Design review of a nanobody against a Streptomyces dienelactone hydrolase domain-containing protein

The surface this nanobody covers is a patch of helices and adjoining loops on a dienelactone hydrolase domain-containing protein from Streptomyces. It mixes charged side chains with small nonpolar ones and exposed backbone. Every structure and binding outcome here is computed, and none comes from measurement.

Target sequence: MHGQSYGASVVGSRQIGGGGGGPEIFENLSPGMQALTPELAMRDAGAYLDWLAASPLVTDGPVGTTGYCMGGVLAIRTAAAYPDRIGAAASFHAGRLATDAEDSPHRLAGRSTAELYFGHADHDHLMSADQIASLERALDAEGVSYRSELYEGAQHGYTQADTAAYNSVADQRHWHNLLELFGRRL

Starting nanobody: EVQLVESGGGLVQAGGSLRLSCAASGRTISDYLVGWFRQAPGKERTFVARIRDSGSGTYYADSVKGRFTISRDNAKNTVYLQMNSLKPEDTAIYYCAASPYGYNSGSSRYWGQGTQVTVSS

This is the structural model for those sequences.
Amino acid sequence: MHGQSYGASVVGSRQIGGGGGGPEIFENLSPGMQALTPELAMRDAGAYLDWLAASPLVTDGPVGTTGYCMGGVLAIRTAAAYPDRIGAAASFHAGRLATDAEDSPHRLAGRSTAELYFGHADHDHLMSADQIASLERALDAEGVSYRSELYEGAQHGYTQADTAAYNSVADQRHWHNLLELFGRRL
Amino acid sequence: EVQLVESGGGLVQAGGSLRLSCAASGRTISDYLVGWFRQAPGKERTFVARIRDSGSGTYYADSVKGRFTISRDNAKNTVYLQMNSLKPEDTAIYYCAASPYGYNSGSSRYWGQGTQVTVSS
């Protein structure tokens, strides 16, 4: 997975010759910048998931979502919107996961049946310690299987290699946790 | 749009069984992710069990695994919670919830009014 992440990625297992492979990225979803509402973004995600389910090249197992910044919110929303399709979802240095909005991601994440992973930036004005605690309380109340980790010393955008926010230790930690989750659940 | 009515609660001795029902009207329950939650006195409402439309997707809180079974009867538009080996810690108001998904996943859940379960020691 390459490039600046501005949306969410859908990850699934590729079926080749009747055997399964490991996780593979099939599509980078970028509906967040072009979609005007969460409902439109979820309609686009649903259409894509339907397209994948019809493909003979994709196994029948669940798929995963992962995202960065705003894409992290999109990854979690997609897991909540399509609990029959998404088996794992990961969010990295996302902000605004726990807001006052009725449709805040933390209020919706319990509708997911996926295992969730959060790699929070340590220094992120859009995702405070109180918001992390609110997210964790909501997930606990819903019985969601999750891990929520603070990446000490990492700023918002710590995966973005061509920026001042890049943090190579945090970036490697995020790859380790993403691949471990998807390898086990997809 | 969907209305949920729980029934089957009551007083039972520890070790006993109850079966809760969540009857839906207005819409079919197959359009929703349906689950049971409970709220003990003075505590937050917490997850008990949920069932997905896809048949194999039942999920349970650790505290009830092996004792409770969620099931669905689509012909009766009803979800059930069979509760066996009840403990005093299971005492709570039990709520059924229907959660939208798909592009409507941001919409509010629908909740029933709840049914009291009291387990005496």
């Amino acid at each position: 997975m390459h490039g600046q992440s501005y949306g969410a990625s859908v990850v699934g297992s590729r079926q080749i010759g009747g055997g399964g492979g490991g996780p593979e990225i099939f599509e980078n979803l970028s509906p967040g910048m072009q979609a005007l509402t969460p409902e439109l973004a979820m309609r686009d995600a649903g259409a894509y998931l339907d397209w994948l389910a019809a493909s003979p090249l994709v196994t029948d197992g669940p798929v995963g979502t992962t995202g960065y910044c705003m894409g992290g919110v999109l990854a979690i929303r997609t897991a909540a919107a399509y609990p029959d399709r998404i088996g794992a979802a990961a969010s990295f240095h996302a902000g605004r996961l726990a807001t006052d909005a009725e449709d805040s991601p933390h209020r919706l994440a319990g509708r997911s049946t996926a295992e969730l992973y959060f790699g929070h930036a340590d220094h992120d004005h859009l995702m405070s310690a109180d918001q992390i605690a609110s997210l964790e309380r909501a997930l606990d109340a819903e019985g969601v299987s999750y891990r929520s980790e603070l990446y000490e010393g990492a700023q918002h955008g710590y995966t973005q290699a061509d920026t001042a926010a890049y943090n190579s230790v945090a970036d490697q930690r995020h790859w380790h946790n993403l691949l471990e989750l998807f390898g086990r659940r997809l | 749009e969907v209305q949920l009515v729980e029934s089957g609660g009551g007083l039972v001795q520890a070790g006993g069984s109850l079966r809760l029902s969540c009857a839906a009207s207005g819409r079919t329950i197959s359009d929703y992710l349906v689950g049971w939650f409970r709220q003990a006195p003075g505590k937050e409402r917490t997850f008990v069990a949920r069932i997905r439309d896809s048949g194999s997707g039942t999920y349970y809180a650790d505290s009830v695994k092996g004792r409770f079974t969620i099931s669905r009867d689509n012909a009766k538009n009803t979800v059930y919670l069979q509760m066996n080996s009840l403990k005093p810690e299971d005492t709570a108001i039990y709520y059924c919830a229907a959660s939208p998904y798909g592009y409507n996943s941001g919409s509010s859940r629908y909740w029933g009014q709840g049914t009291q379960v009291t387990v005496s020691s």

Numbering runs sequentially along each chain and follows no antibody scheme. In the starting model, the binder's CDR3 lies over target Arg43, Ala81, Pro83 and Arg111, with CDR1 also reaching Arg111. CDR2 meets the target loops around Asp84 and Thr113, and the binder's framework residues Phe37 and Phe47 rest against target Glu142. Each design makes one change to the parent, meaning the best design so far, and the change is carried forward only if it improves predicted binding.

The first design is p.Ser54Lys, at a CDR2 serine with no lasting contact with the target. Carrying it, the binder is predicted to interact far more weakly than the parent, here the starting nanobody. The variant has no reliable pose. A lysine near target Asp84 might seem a natural charge partner, and the contacts do not explain the loss.

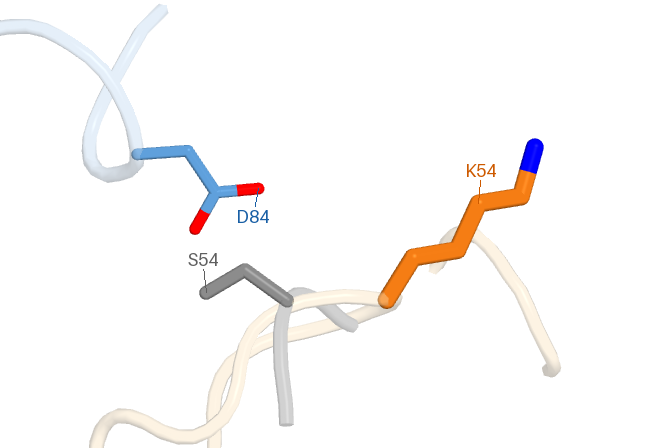
The p.Ser54Lys change near target Asp84, with the old side chain in gray, the new one in orange and the target in blue. These views use one predicted model apiece and draw its polar contacts as dashes; a bond that most other predictions lack is treated as absent in the text.

In CDR1, p.Leu33Phe replaces a leucine that rests against target Arg111. If this change goes ahead, the parent is expected to remain much the better binder. The model cannot place the variant with confidence. A rigid aromatic ring may be too bulky for the space the leucine fills.

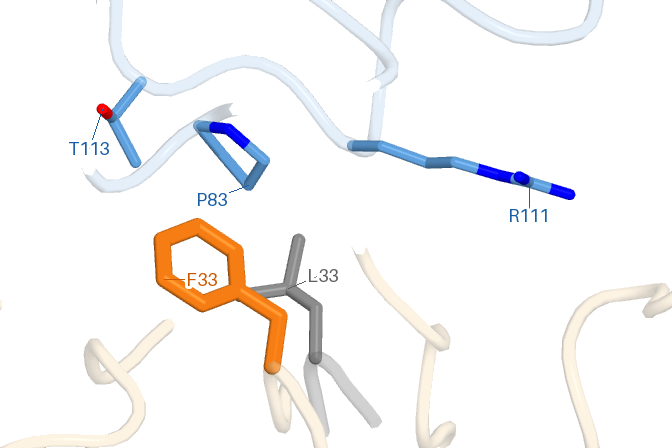
The p.Leu33Phe change with target Pro83, Arg111 and Thr113.

The change p.Tyr59His alters a CDR2 tyrosine lying against target Thr113. Next to the parent, this variant is predicted to bind far worse. Its position on the target is uncertain, but the smaller, more polar histidine ring plausibly covers the threonine less well.

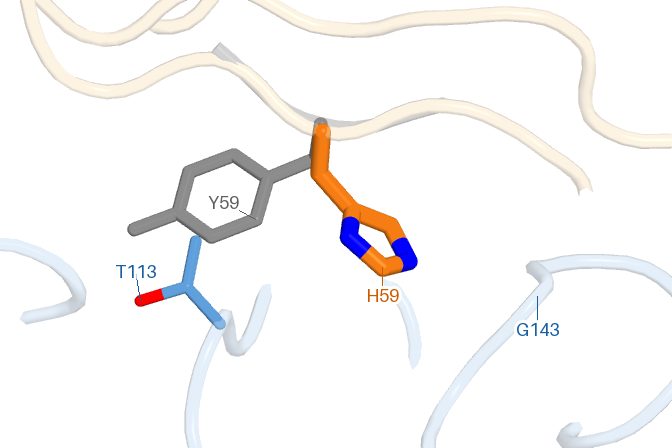
The p.Tyr59His variant laid onto the parent's pose, with target Thr113 and Gly143.

In CDR3, p.Pro100Glu replaces a proline that only grazes target Arg111. The computed effect on binding, judged against the parent, is a large reduction. No dependable pose emerges. Although glutamate could in principle pair with the arginine, the proline's restraint on the loop backbone may be worth more.

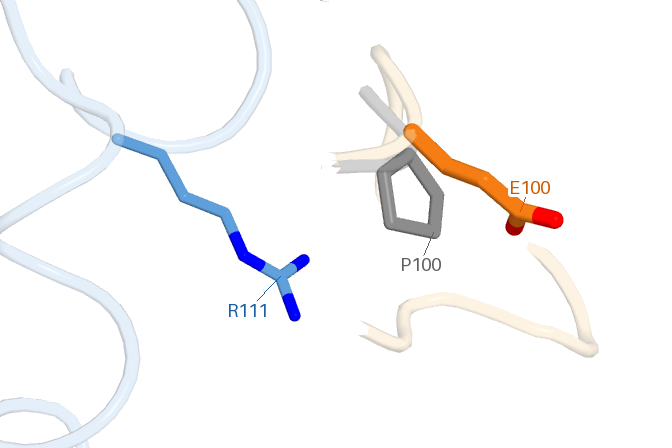
The p.Pro100Glu change beside target Arg111.

One residue earlier, p.Ser99Glu replaces a serine that sits directly against target Arg111. With the glutamate, the binder forms a much weaker modelled interaction than the parent does. Its contacts cannot be assigned with confidence. There is probably too little room for a long side chain, even one of complementary charge.

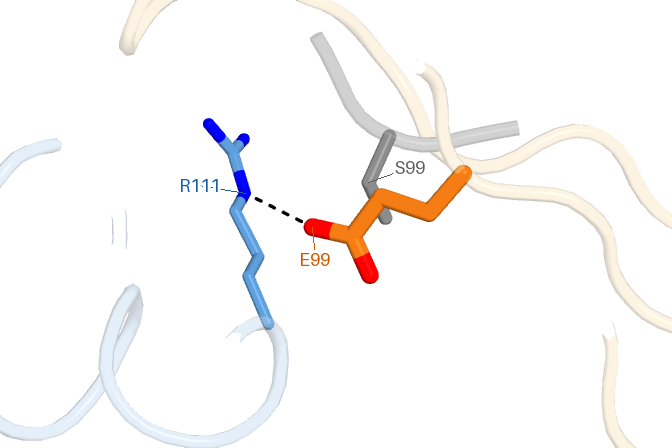
The p.Ser99Glu change beside target Arg111.

The change p.Arg50Asn shortens a CDR2 residue that hydrogen bonds to the backbone of target Gly110 and Glu142. Making it leaves the parent the better predicted binder by a wide margin. The variant finds no convincing placement. Asparagine can also donate hydrogen bonds, but it likely lacks the reach to bridge these separate stretches of target backbone.

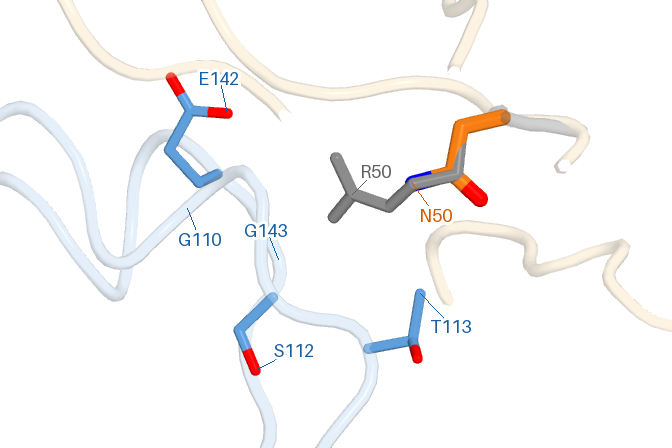
The p.Arg50Asn variant laid onto the parent's pose, with target Gly110, Ser112, Thr113, Glu142 and Gly143.

With p.Gly102Lys, a side chain is added where the CDR3 backbone hydrogen bonds to the backbone of target Ala81. Compared with the parent, the variant is expected to bind far worse. Its pose is unresolved. Glycine permits close approach and unusual backbone angles, and lysine may deny the loop either.

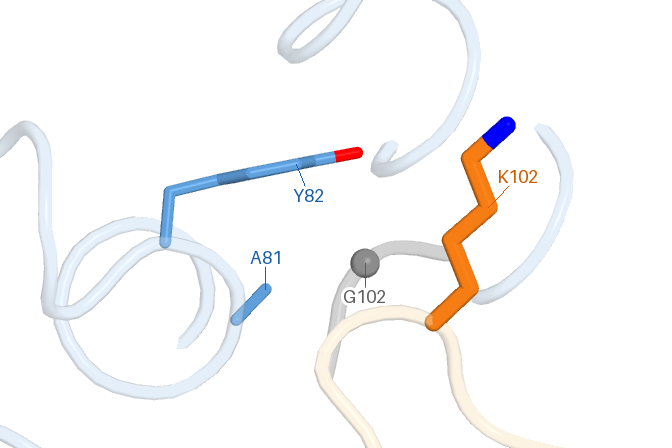
The p.Gly102Lys variant laid onto the parent's pose, with target Ala81 and Tyr82.

In CDR2, p.Arg52Tyr replaces an arginine that hydrogen bonds to the backbone of target Pro83 and lies along target Asp84 and Thr113. The predicted effect is a steep drop in binding from the parent. No trustworthy contacts can be read. A broad, stiff ring may fit poorly where the flexible arginine threads between the target loops.

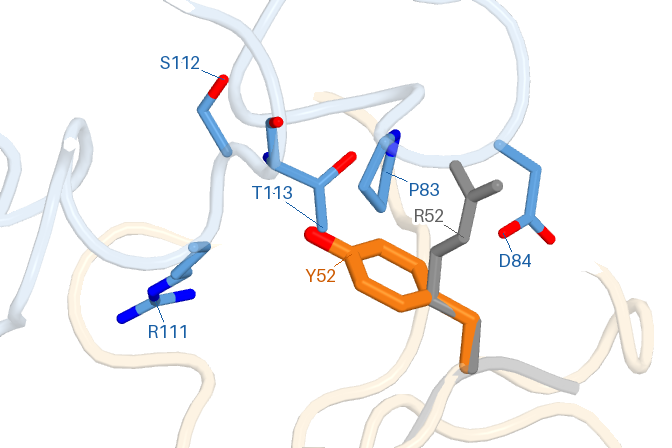
The p.Arg52Tyr variant laid onto the parent's pose, with target Pro83, Asp84 and Arg111 to Thr113.

The change p.Tyr101Phe removes the hydroxyl from a CDR3 tyrosine that leans on target Ala81 and Pro83. Carrying it, the binder has a far weaker computed interaction than the parent. The model gives no firm pose. The tyrosine shows no hydrogen bond to the target, so its contacts leave this large effect unexplained.

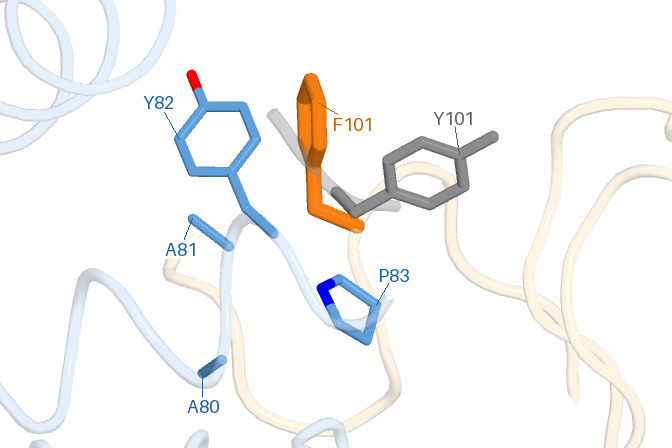
The p.Tyr101Phe variant laid onto the parent's pose, with target Ala80, Ala81, Tyr82 and Pro83.

Back in CDR1, p.Leu33Glu puts an acid in place of the leucine touching target Arg111. If it goes ahead, the parent is predicted to stay far ahead as a binder. The variant cannot be placed reliably. Taken with the phenylalanine result, this suggests that the site needs both the size and the nonpolar character of leucine.

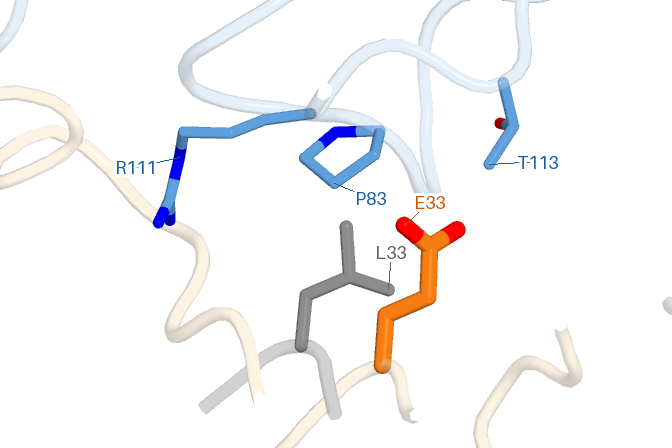
The p.Leu33Glu change with target Pro83, Arg111 and Thr113.

The change p.Tyr101Val swaps the CDR3 ring on target Ala81 and Pro83 for a short, branched side chain. Next to the parent, this variant is predicted to bind far better, and it becomes the new parent. Valine keeps only the contact with target Pro83, while binder Ser54 gains a hydrogen bond to target Asp84. Since phenylalanine also lacks the hydroxyl, the likelier cause is valine's compact shape, which may let the binder settle more closely on this target loop.

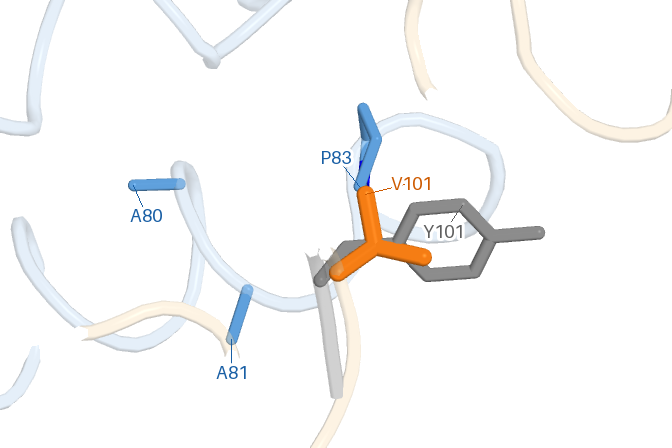
The p.Tyr101Val change with target Ala80, Ala81 and Pro83.

On the parent that now carries Val101, p.Asn104Gln lengthens a CDR3 residue that just brushes target Glu39. Its modelled effect on binding, judged against that parent, is a large reduction. The glutamine makes no persistent target contact. Losing so faint a touch hardly accounts for the result, and the asparagine may instead help to shape the loop.

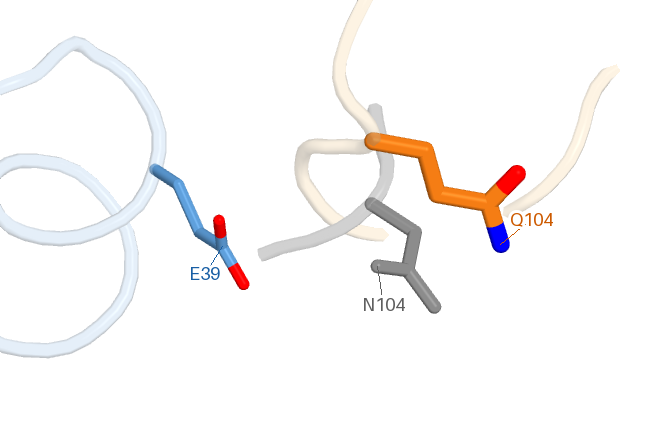
The p.Asn104Gln change near target Glu39.

Further along CDR3, p.Ser107Asn alters a residue whose backbone hydrogen bonds to target Arg111. With asparagine here, the predicted interaction is much weaker than the parent's. No pose is well supported. A backbone bond does not require serine, so any cause is probably indirect, perhaps a shift in local conformation.

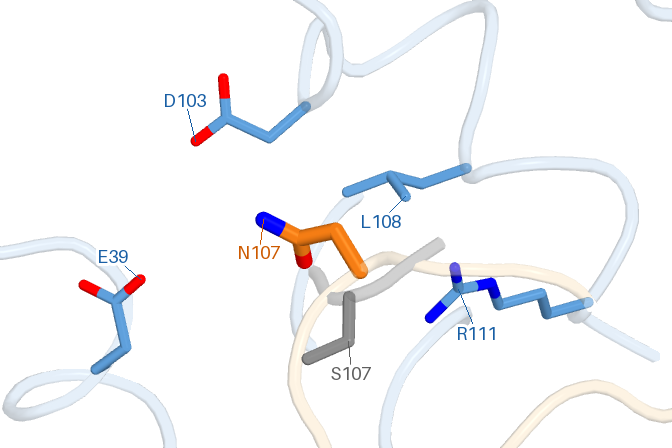
The p.Ser107Asn change with target Glu39, Asp103, Leu108 and Arg111.

The change p.Arg109Ala trims a CDR3 arginine that forms a salt bridge with target Glu142 but also sits near the like charge of target Arg111. Making it leaves the parent by far the better binder in the prediction. The variant's placement is doubtful. Losing the salt bridge seems to cost more than any relief from repulsion returns.

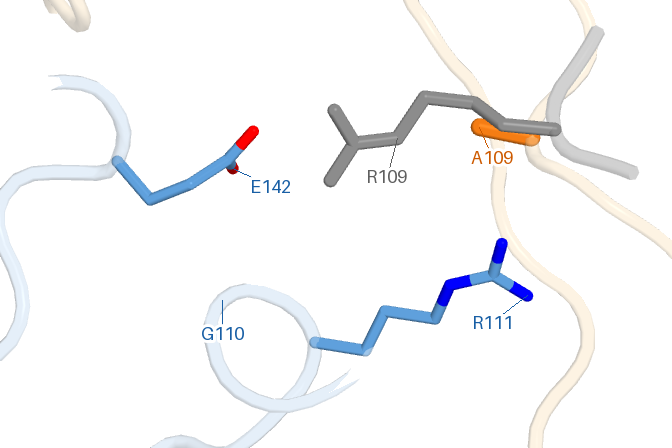
The p.Arg109Ala variant laid onto the parent's pose, with target Gly110, Arg111 and Glu142.

In CDR2, p.Arg52Ile replaces an arginine that, in the current parent, lies against target Asp84 and Thr113. Set beside the parent, the variant is predicted to bind better, so Ile52 is carried forward with Val101. Isoleucine keeps those contacts and adds target Pro83. Elsewhere, the backbone of binder Pro100 gains a hydrogen bond to target Arg111, and binder Ser54 loses its bond to target Asp84. A compact aliphatic group probably suits the proline and threonine surfaces in a way that the larger tyrosine does not.

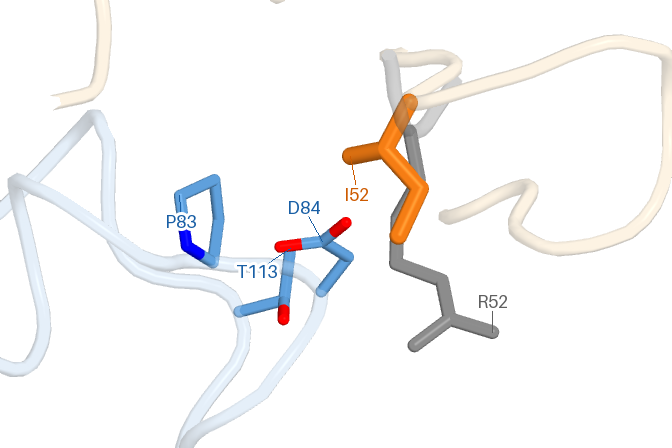
The p.Arg52Ile change with target Pro83, Asp84 and Thr113.

The change p.Tyr103Glu replaces a CDR3 tyrosine now resting on Met42 and Arg43 in a target helix. Its computed effect on binding is about neutral, and the parent is retained. Glutamate touches target Glu39 and Arg43, binder Arg109 comes against target Arg111, and binder Pro100 loses its backbone bond to that residue. With both an acid and a base beside the new charge, gains and losses may cancel.

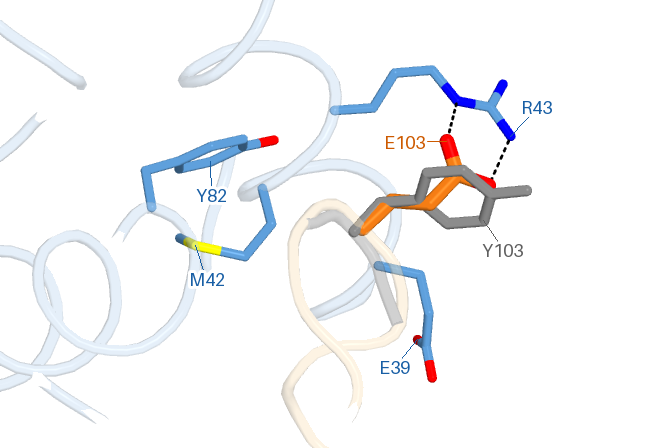
The p.Tyr103Glu change with target Glu39, Met42, Arg43 and Tyr82.

With p.Pro100Asp, an acid replaces the CDR3 proline whose backbone hydrogen bonds to target Arg111 in the parent. Carrying it, the binder is expected to hold the target far more weakly than the parent does. Aspartate keeps that bond, but binder Ser105 loses both its contact with target Ala81 and its backbone bond to target Arg111. As with glutamate at this position, the likely problem is a loop no longer held in shape by proline.

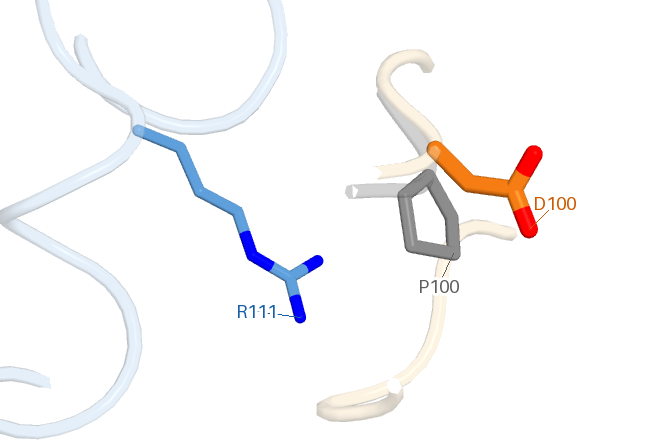
The p.Pro100Asp change beside target Arg111.

The change p.Ser107Asp puts an acid at the CDR3 serine previously tried as asparagine, whose backbone bonds to target Arg111. If it goes ahead, the parent is predicted to be roughly matched, so the serine stays. The backbone bond persists, and aspartate adds no salt bridge. Size alone cannot explain the asparagine result, since aspartate is about as large. Its charge may offset a cost, but the contacts do not settle this.

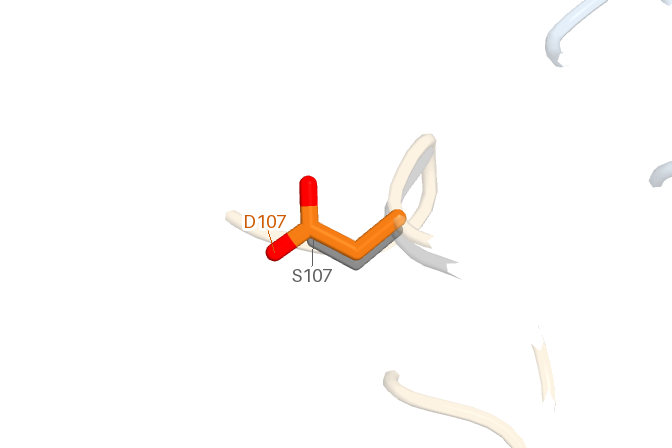
The p.Ser107Asp change, with no target residue close enough to be drawn.

The best design overall is p.Arg52Ile/p.Tyr101Val, which has a confidently modelled interface and is predicted to bind far better than the starting nanobody.

Final sequence: EVQLVESGGGLVQAGGSLRLSCAASGRTISDYLVGWFRQAPGKERTFVARIIDSGSGTYYADSVKGRFTISRDNAKNTVYLQMNSLKPEDTAIYYCAASPVGYNSGSSRYWGQGTQVTVSS

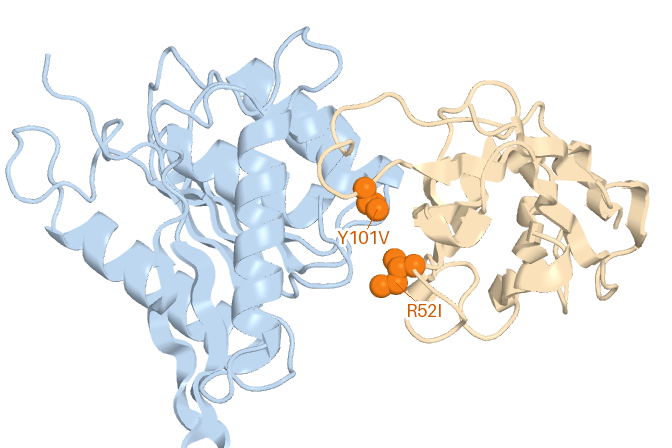
The whole final complex, with the target in pale blue, the binder in pale orange and the side chains of binder Ile52 and Val101 as orange spheres.

The predictions favor compact, branched, nonpolar side chains around target Pro83, supplied by binder Leu33, Ile52 and Val101. Aromatic rings fare worse at all three positions. Target Arg111 is held by packing from binder Leu33 and a small Ser99, and by backbone hydrogen bonds from binder Pro100, Ser105 and Ser107. It appears to want a well-shaped CDR3 more than an opposing charge, since acids are predicted to weaken binding sharply at binder positions 33, 99 and 100 and to add nothing at 107. Binder Pro100, Asn104 and Gly102, the last bonded to the backbone of target Ala81, are best kept, and asparagine is best avoided at 107.

Charge pairing is favored at target Glu142, where binder Arg50 and Arg109 both form salt bridges in the final model and Arg50 also reaches the target backbone. Both positions appear to need a long, basic side chain. Binder Phe37 and Phe47 pack around the same glutamate, though neither has been varied. The predictions also favor keeping binder Tyr59 against target Thr113 and avoiding lysine at binder position 54. The evident freedom lies at binder positions 103 and 107, which accept glutamate and aspartate respectively with little change in predicted binding.